# Recognizing a winged helix-turn-helix surface with a minibinder

A protein surface that mixes charged and nonpolar groups sets a binder two tasks: to shield the nonpolar groups from water, and to leave every charge it covers with a partner. The site considered here, on a winged helix-turn-helix domain-containing protein from Cellvibrionales, is such a mixture, with methionine, proline and alanine lying among arginines, histidines and acids.

The target sequence is: MKKATPKSSQLHTTNSTASSDQRQRLLIALRRVGNEGLTTIQIREQLDIMMPAARVHELRWNYGYNIQAIPAHDRNAQGNRHTCKRYVLFSGQWDKVRRAA

The starting minibinder, of 76 residues, is: GLSPSSIKTLLKMKKEVGEVNPPIEVKGFRFEGDTLTVTLEVDVSKLDELGIDKEMLEELVEDMQEEMDEVLEKDQ

Backbone model:
């Protein structure tokens, strides 16, 4: 018997649904692409996330995901090249110990 | 002045930044010639608890700069 997934068909949330949905989309995409990661441009254009840094911050600090940022370049839909970040999800937890001394 | 679409984008960015944990708030935007100035208010007493550091703020500003660049390019 194939189980209907009623809760997945009812993805309405009670909070700021845009940011909660965005975090879910970003996490799923980072897991799917693995070590390739996603650039800021890809996250904005492919996942419909206006402010990727805000969602990454929440995933790191509120949810503990070990997401690292690497400098990168990418072209936006206008064809303009931008310096940006590439985010990669690694195993383990986000290290909350500060990087700067 | 700014086009209606640019104003809508600025307001959307203000809302999006305000949804990053409560200590960060966009107080306003100001154009002076070709320069956009964004005023942020940050409750420094909560920064350590929420992990908001210089790097996070820089990445947030980079997102805002990129979004405004795209909006201004489209308004041409």

All structures here are computed, and every effect on binding is a judgment drawn from a structure prediction model's assessment of the interface, with nothing measured. Each step makes one or two replacements in the reference, the best design so far. Replaced residues always belong to the binder.

## The third helix and the loop before it

The first step puts leucine in place of Asp63, which rests against the target's Met51 and Pro52 and hydrogen-bonds to the backbone of its Ala53. The variant is predicted to bind more weakly. No reliable bound structure emerges, but leucine's side chain cannot accept a hydrogen bond, so it may leave a backbone amide unpaired. Asp63 stays.

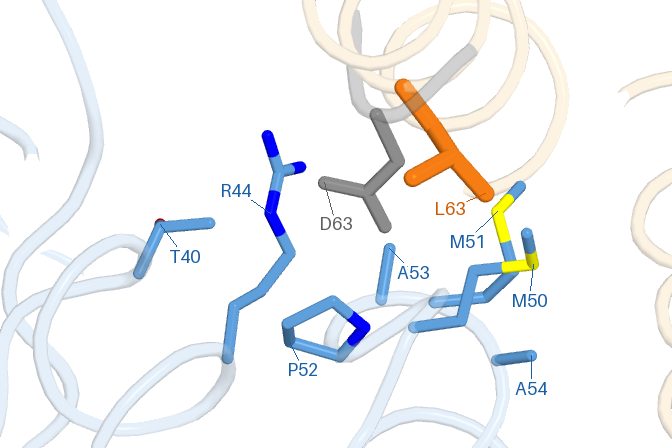
Leucine in place of Asp63, overlaid on the reference pose near target Met51, Pro52 and Ala53, with the old side chain gray, the new one orange and target residues blue. Here and below, any dashes link polar atoms that lie close in one sampled model; the discussion ignores those that don't recur across predictions.

Next comes arginine in place of Gly51, a loop residue that only grazes the target's His57 and Trp61. Predicted affinity is about the same, and the reference stands. The arginine lies against Trp61 and binder Glu59 settles against target Tyr87, but binder Glu16 loses its salt bridge to target Arg55. The gains and the loss may cancel.

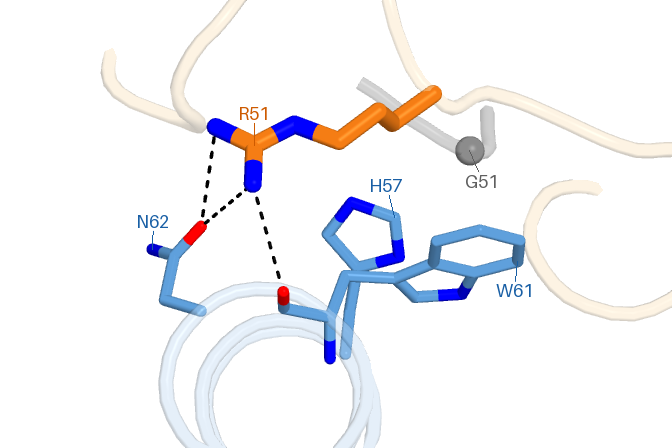
Arginine in place of Gly51, beside target His57, Trp61 and Asn62.

Phenylalanine in place of Glu59 is paired with lysine in place of Glu73. Glu59 forms a salt bridge with target Arg60 and a hydrogen bond with target Tyr87, while Glu73 hydrogen-bonds to target Asn80. Predicted affinity falls, and the pair is dropped. The binder cannot be placed with confidence, so either the bulky ring or the reversed charge could be responsible.

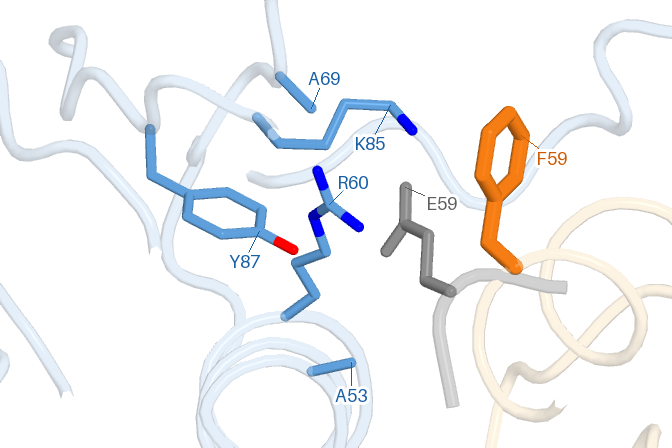
Phenylalanine in place of Glu59, overlaid on the reference pose near target Ala53, Arg60 and Tyr87.

Arginine in place of Glu62 changes a residue that forms a salt bridge with target Lys85. Predicted binding hardly changes, and Glu62 is retained. The arginine merely brushes target Thr83, which suggests that the original ion pair contributes little, as is common when water competes for both charges.

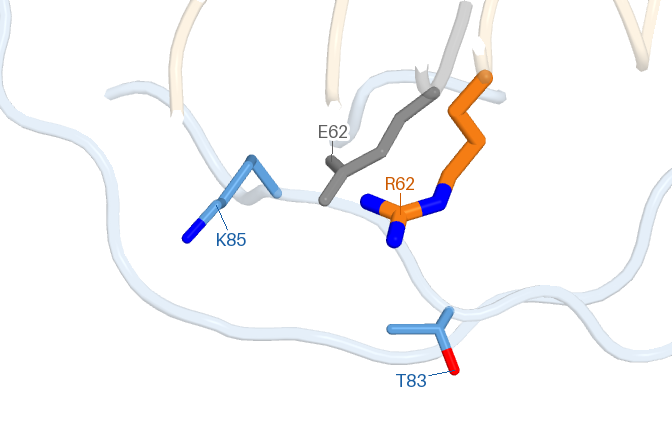
Arginine in place of Glu62, with target Thr83 and Lys85.

Isoleucine in place of Glu59 alters only the partner of target Arg60 and Tyr87. This design is predicted to bind more weakly and is set aside. Its bound arrangement is uncertain, but the lost polar contacts, a branched side chain that fits poorly, or both could explain the result.

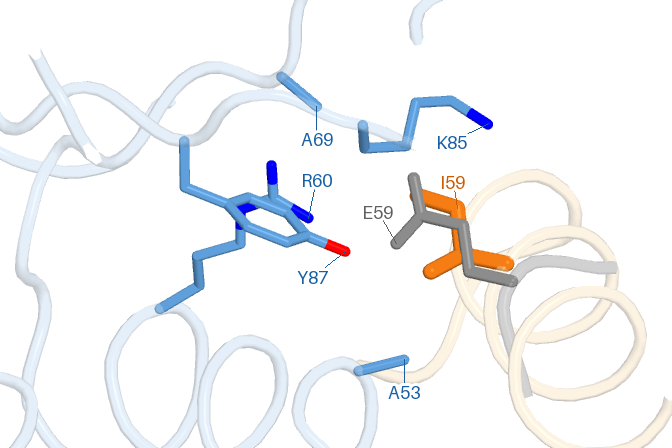
Isoleucine in place of Glu59, overlaid on the reference pose near target Ala53, Arg60 and Tyr87.

The next step combines alanine in place of the same Glu59 with isoleucine in place of Glu70. Glu70 pairs with target Arg44 but also lies near the like charge of target Glu45. Predicted affinity rises, and this design becomes the reference.

Ala59 sits against target Ala53, and Ile70 against target Ile41 and His82. The binder also shifts: its Lys12 gains a salt bridge to target Asp48, its Glu16 a hydrogen bond to target Gln22, and its Met56 a contact with target Ala54. In exchange, Glu16 leaves target Met51 and Arg55, and binder Met13 leaves target Met50. A compact residue at 59 and relief of repulsion at 70 may both help, though this step cannot separate them.

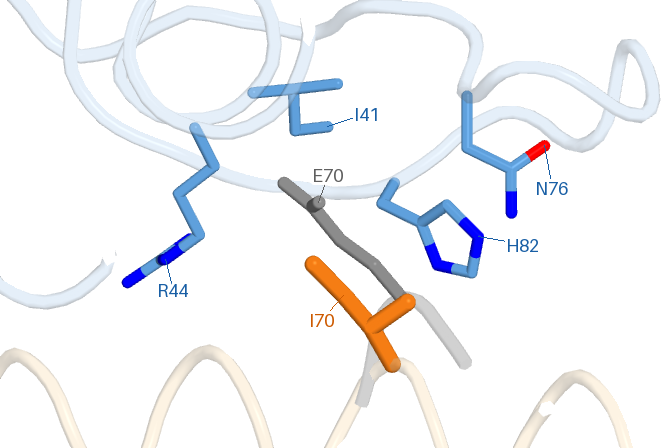
Isoleucine in place of Glu70, with the earlier binder overlaid on the new pose near target Ile41, Arg44 and His82.

## Around the target's His57

Aspartate in place of Glu55 shortens a side chain that now only skims target His57. Predicted affinity holds level, so Glu55 stays. The aspartate forms a salt bridge with target Arg99, apparently another ion pair of little net value.

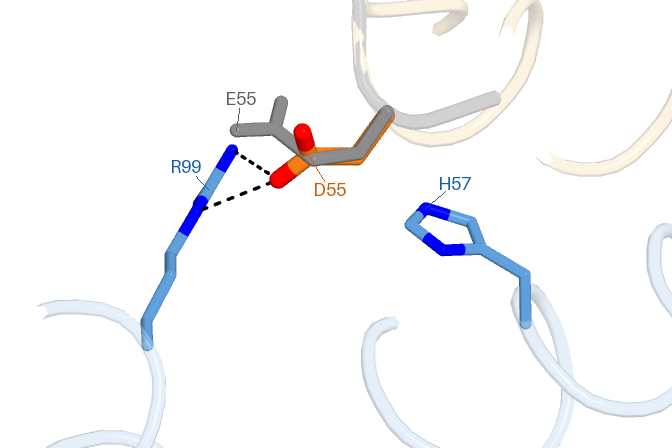
Aspartate in place of Glu55, with target His57 and Arg99.

Tyrosine in place of Glu55 comes with glutamine in place of Met56, which lies against the target's Ala54, His57 and Glu58. The variant is predicted to bind far more weakly and is discarded. No dependable pose is available. A polar amide may be a poor substitute for the well-packed methionine, but the large tyrosine could also contribute.

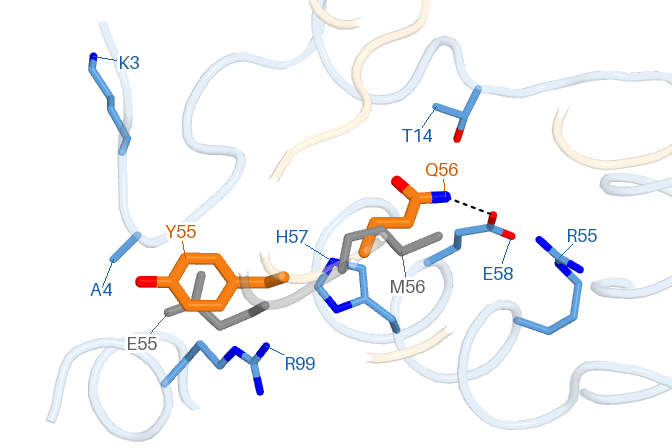
Glutamine in place of Met56 and tyrosine in place of Glu55, with target residues including Arg55, His57 and Glu58.

## The edges of the interface

In the second helix, tyrosine goes in place of Leu50, which has no lasting target contact in the reference. The design is predicted to bind more tightly and becomes the new reference. Tyr50 reaches target Asn15, so the larger side chain may add some contact with the target's N-terminal stretch.

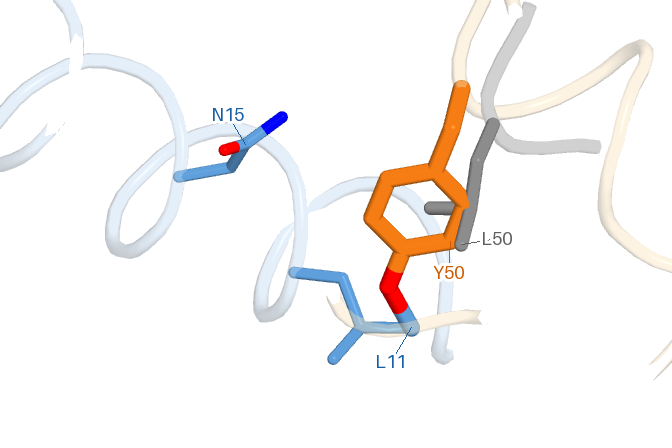
Tyrosine in place of Leu50, near target Leu11 and Asn15.

Serine in place of Asp53 is combined with glutamate in place of Ile70. Asp53, in a loop, hydrogen-bonds to target His57, and Ile70 leans on target His82. Predicted affinity falls, leaving the reference as it is. Ser53 keeps the hydrogen bond. Glu70 still meets His82 and hydrogen-bonds to target Asn76, but it again brings negative charge close to target Glu45, a plausible cost.

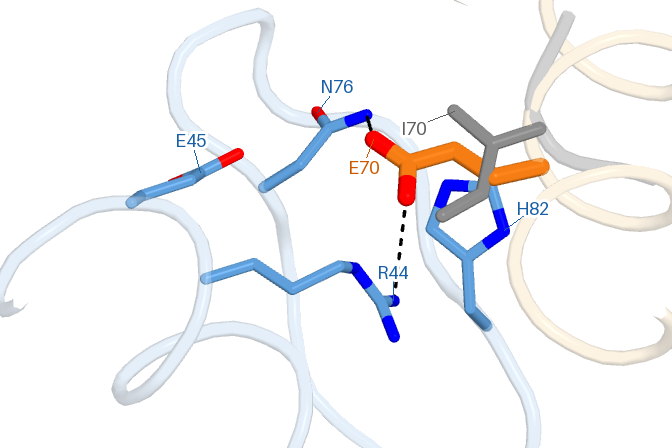
Glutamate in place of Ile70, among target Arg44, Glu45, Asn76 and His82.

Glutamate in place of Ser5 and glutamate in place of Lys46 alter two residues with no persistent hold on the target. Predicted affinity falls steeply, and neither is kept. The new side chains make no stable contacts either, yet the binder moves. Its Lys12 loses target Asp48, its Glu16 loses the backbone of target Met50, and its Val17 loses target Met51, while several contacts of the starting design return. Local contacts do not explain the shift, although the added negative charge may act at a distance.

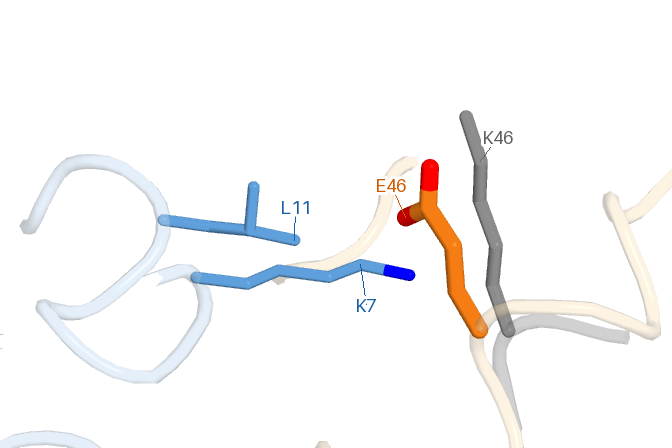
Glutamate in place of Lys46, with the earlier binder overlaid on the new pose near target Lys7 and Leu11.

Serine in place of Asp53, the hydrogen-bond partner of target His57, is then made alone. There is no appreciable change in predicted affinity, and the reference stands. Ser53 only grazes His57, while binder Tyr50 gains contact with target Thr14. Since serine is roughly neutral, the earlier loss with Ser53 and Glu70 points to the glutamate.

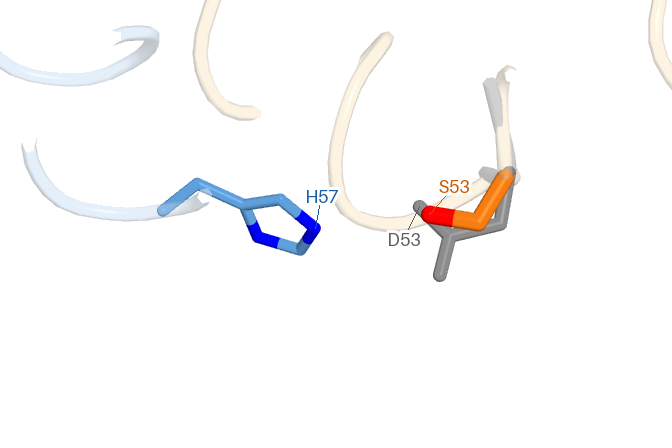
Serine in place of Asp53, beside target His57.

## The methionine patch and the N-terminal stretch

Serine in place of Asp53 now accompanies valine in place of Glu67. Glu67 lies against the target's Arg44 and Met50 and forms a salt bridge with the arginine. This variant is predicted to bind more tightly, and both replacements pass into the reference.

Ser53 again has little contact with target His57. Val67 gives up the salt bridge but still touches both neighbors. Because serine alone changes little, valine probably supplies the gain. A nonpolar side chain should suit Met50 and the hydrocarbon stem of Arg44, whose charge still has a partner in binder Glu66.

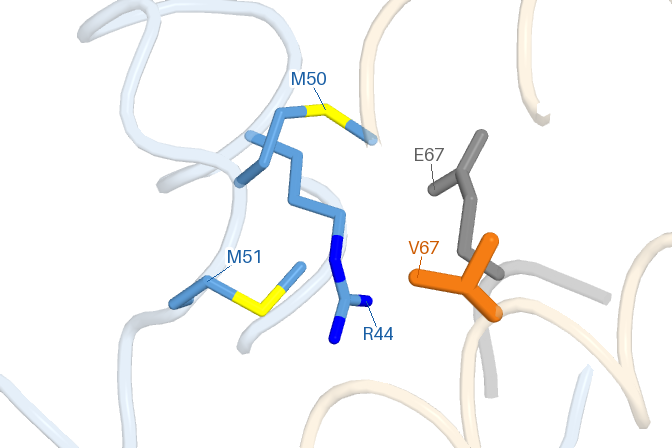
Valine in place of Glu67, with target Arg44, Met50 and Met51.

Methionine in place of Glu16 is paired with serine in place of Ala59. Glu16 rests on target Met50 and hydrogen-bonds to its backbone and to target Gln22, while Ala59 touches target Ala53. Predicted binding is much weaker, and the pair is rejected. Met16 stays on Met50 without either hydrogen bond, and Ser59 stays on Ala53. The lost bonds are a likely cause, though a cost from partly burying the serine hydroxyl cannot be excluded.

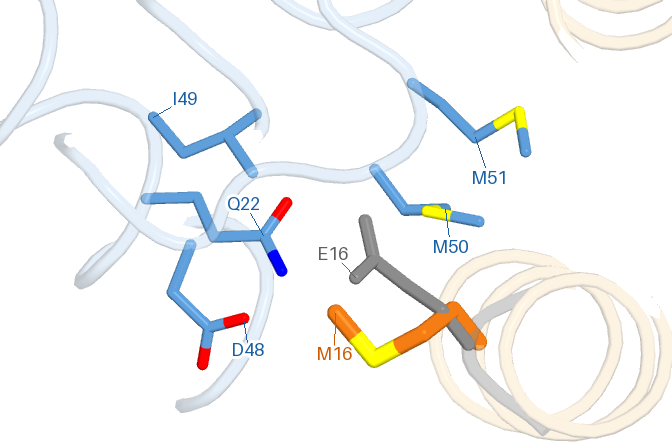
Methionine in place of Glu16, near target Gln22, Met50 and Met51.

Aspartate in place of Glu49 comes with phenylalanine in place of Tyr50. Both old residues make only glancing contacts, Glu49 with target Leu11 and His12, and Tyr50 with target His12, Thr13 and Thr14. Predicted affinity is essentially unchanged, and the reference is kept. Asp49 has no consistent partner and Phe50 brushes target Asn15, so the tyrosine hydroxyl seems dispensable.

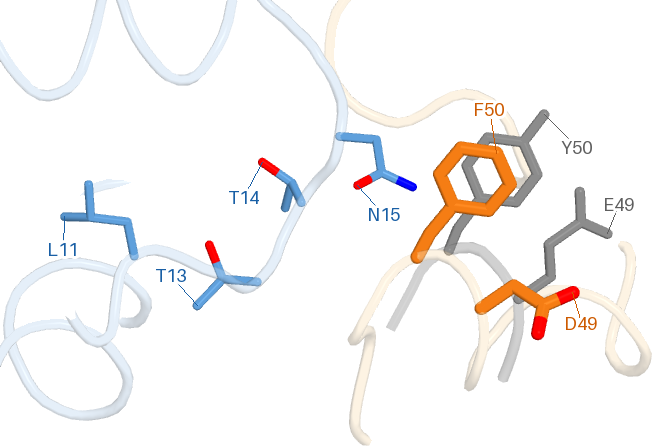
Phenylalanine in place of Tyr50 and aspartate in place of Glu49, near target Leu11, Thr13, Thr14 and Asn15.

Valine in place of Met13, which sits on target Met51, is combined with arginine in place of the lightly engaged Tyr50. The variant is predicted to bind about as tightly as the reference and does not displace it. Val13 keeps the Met51 contact, and Arg50 finds no regular partner. As the binder shifts, its first helix gains packing against target Ala18, Gln22 and Met51, while its Val20, Val67 and Ile70 part from target Ser19, Arg44 and His82, respectively. These changes may offset one another. Position 50 apparently need not be aromatic, and the contacts do not fully explain tyrosine's advantage over leucine.

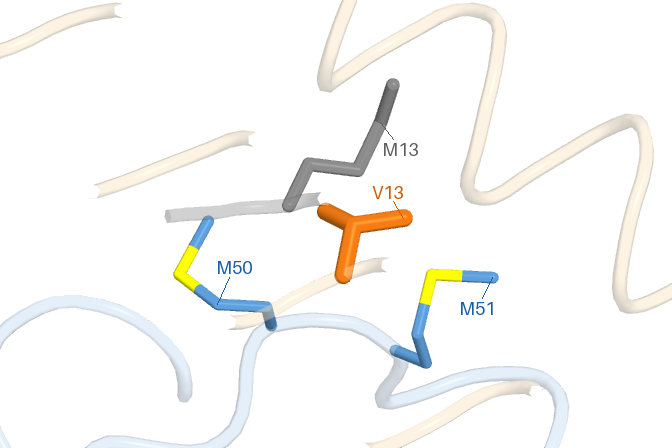
Valine in place of Met13, beside target Met50 and Met51.

## The interface as a whole

The best design carries Tyr50, Ser53, Ala59, Val67 and Ile70. Its interface is modelled with confidence, and it is predicted to bind far more tightly than the starting design.

Its sequence is: GLSPSSIKTLLKMKKEVGEVNPPIEVKGFRFEGDTLTVTLEVDVSKLDEYGISKEMLEALVEDMQEVMDIVLEKDQ

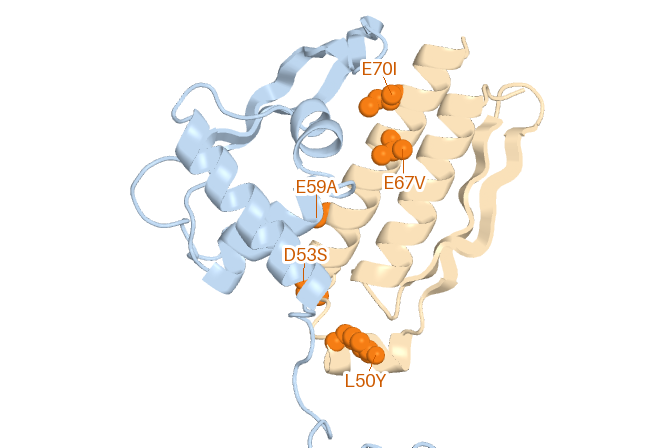
The whole final complex, with the target pale blue, the binder pale orange and the side chains that differ from the start as orange spheres.

The predictions favor nonpolar cover for the target's Met50 and Met51, supplied by binder Met13, Val17, Met64 and Val67. On either side, binder Met56 lies across target Ala54, His57 and Glu58, and binder Ile70 meets target His82. Alanine fits at binder position 59, facing target Ala53, whereas the variants with isoleucine, phenylalanine or serine there fare worse, the latter two alongside other replacements.

The favored polar groups are those that pair with the target's backbone: binder Asp63 at Ala53 and Ala54, and probably binder Glu16 at Met50. Binder Lys12 and Glu66 complement target Asp48 and Arg44, while salt bridges from binder positions 55 and 62 appear to add little. The predictions argue against leucine at binder position 63 and glutamate at 67 or 70. On the less direct evidence of paired replacements, they also disfavor glutamine at 56 with tyrosine at 55, and added acids at 5 and 46.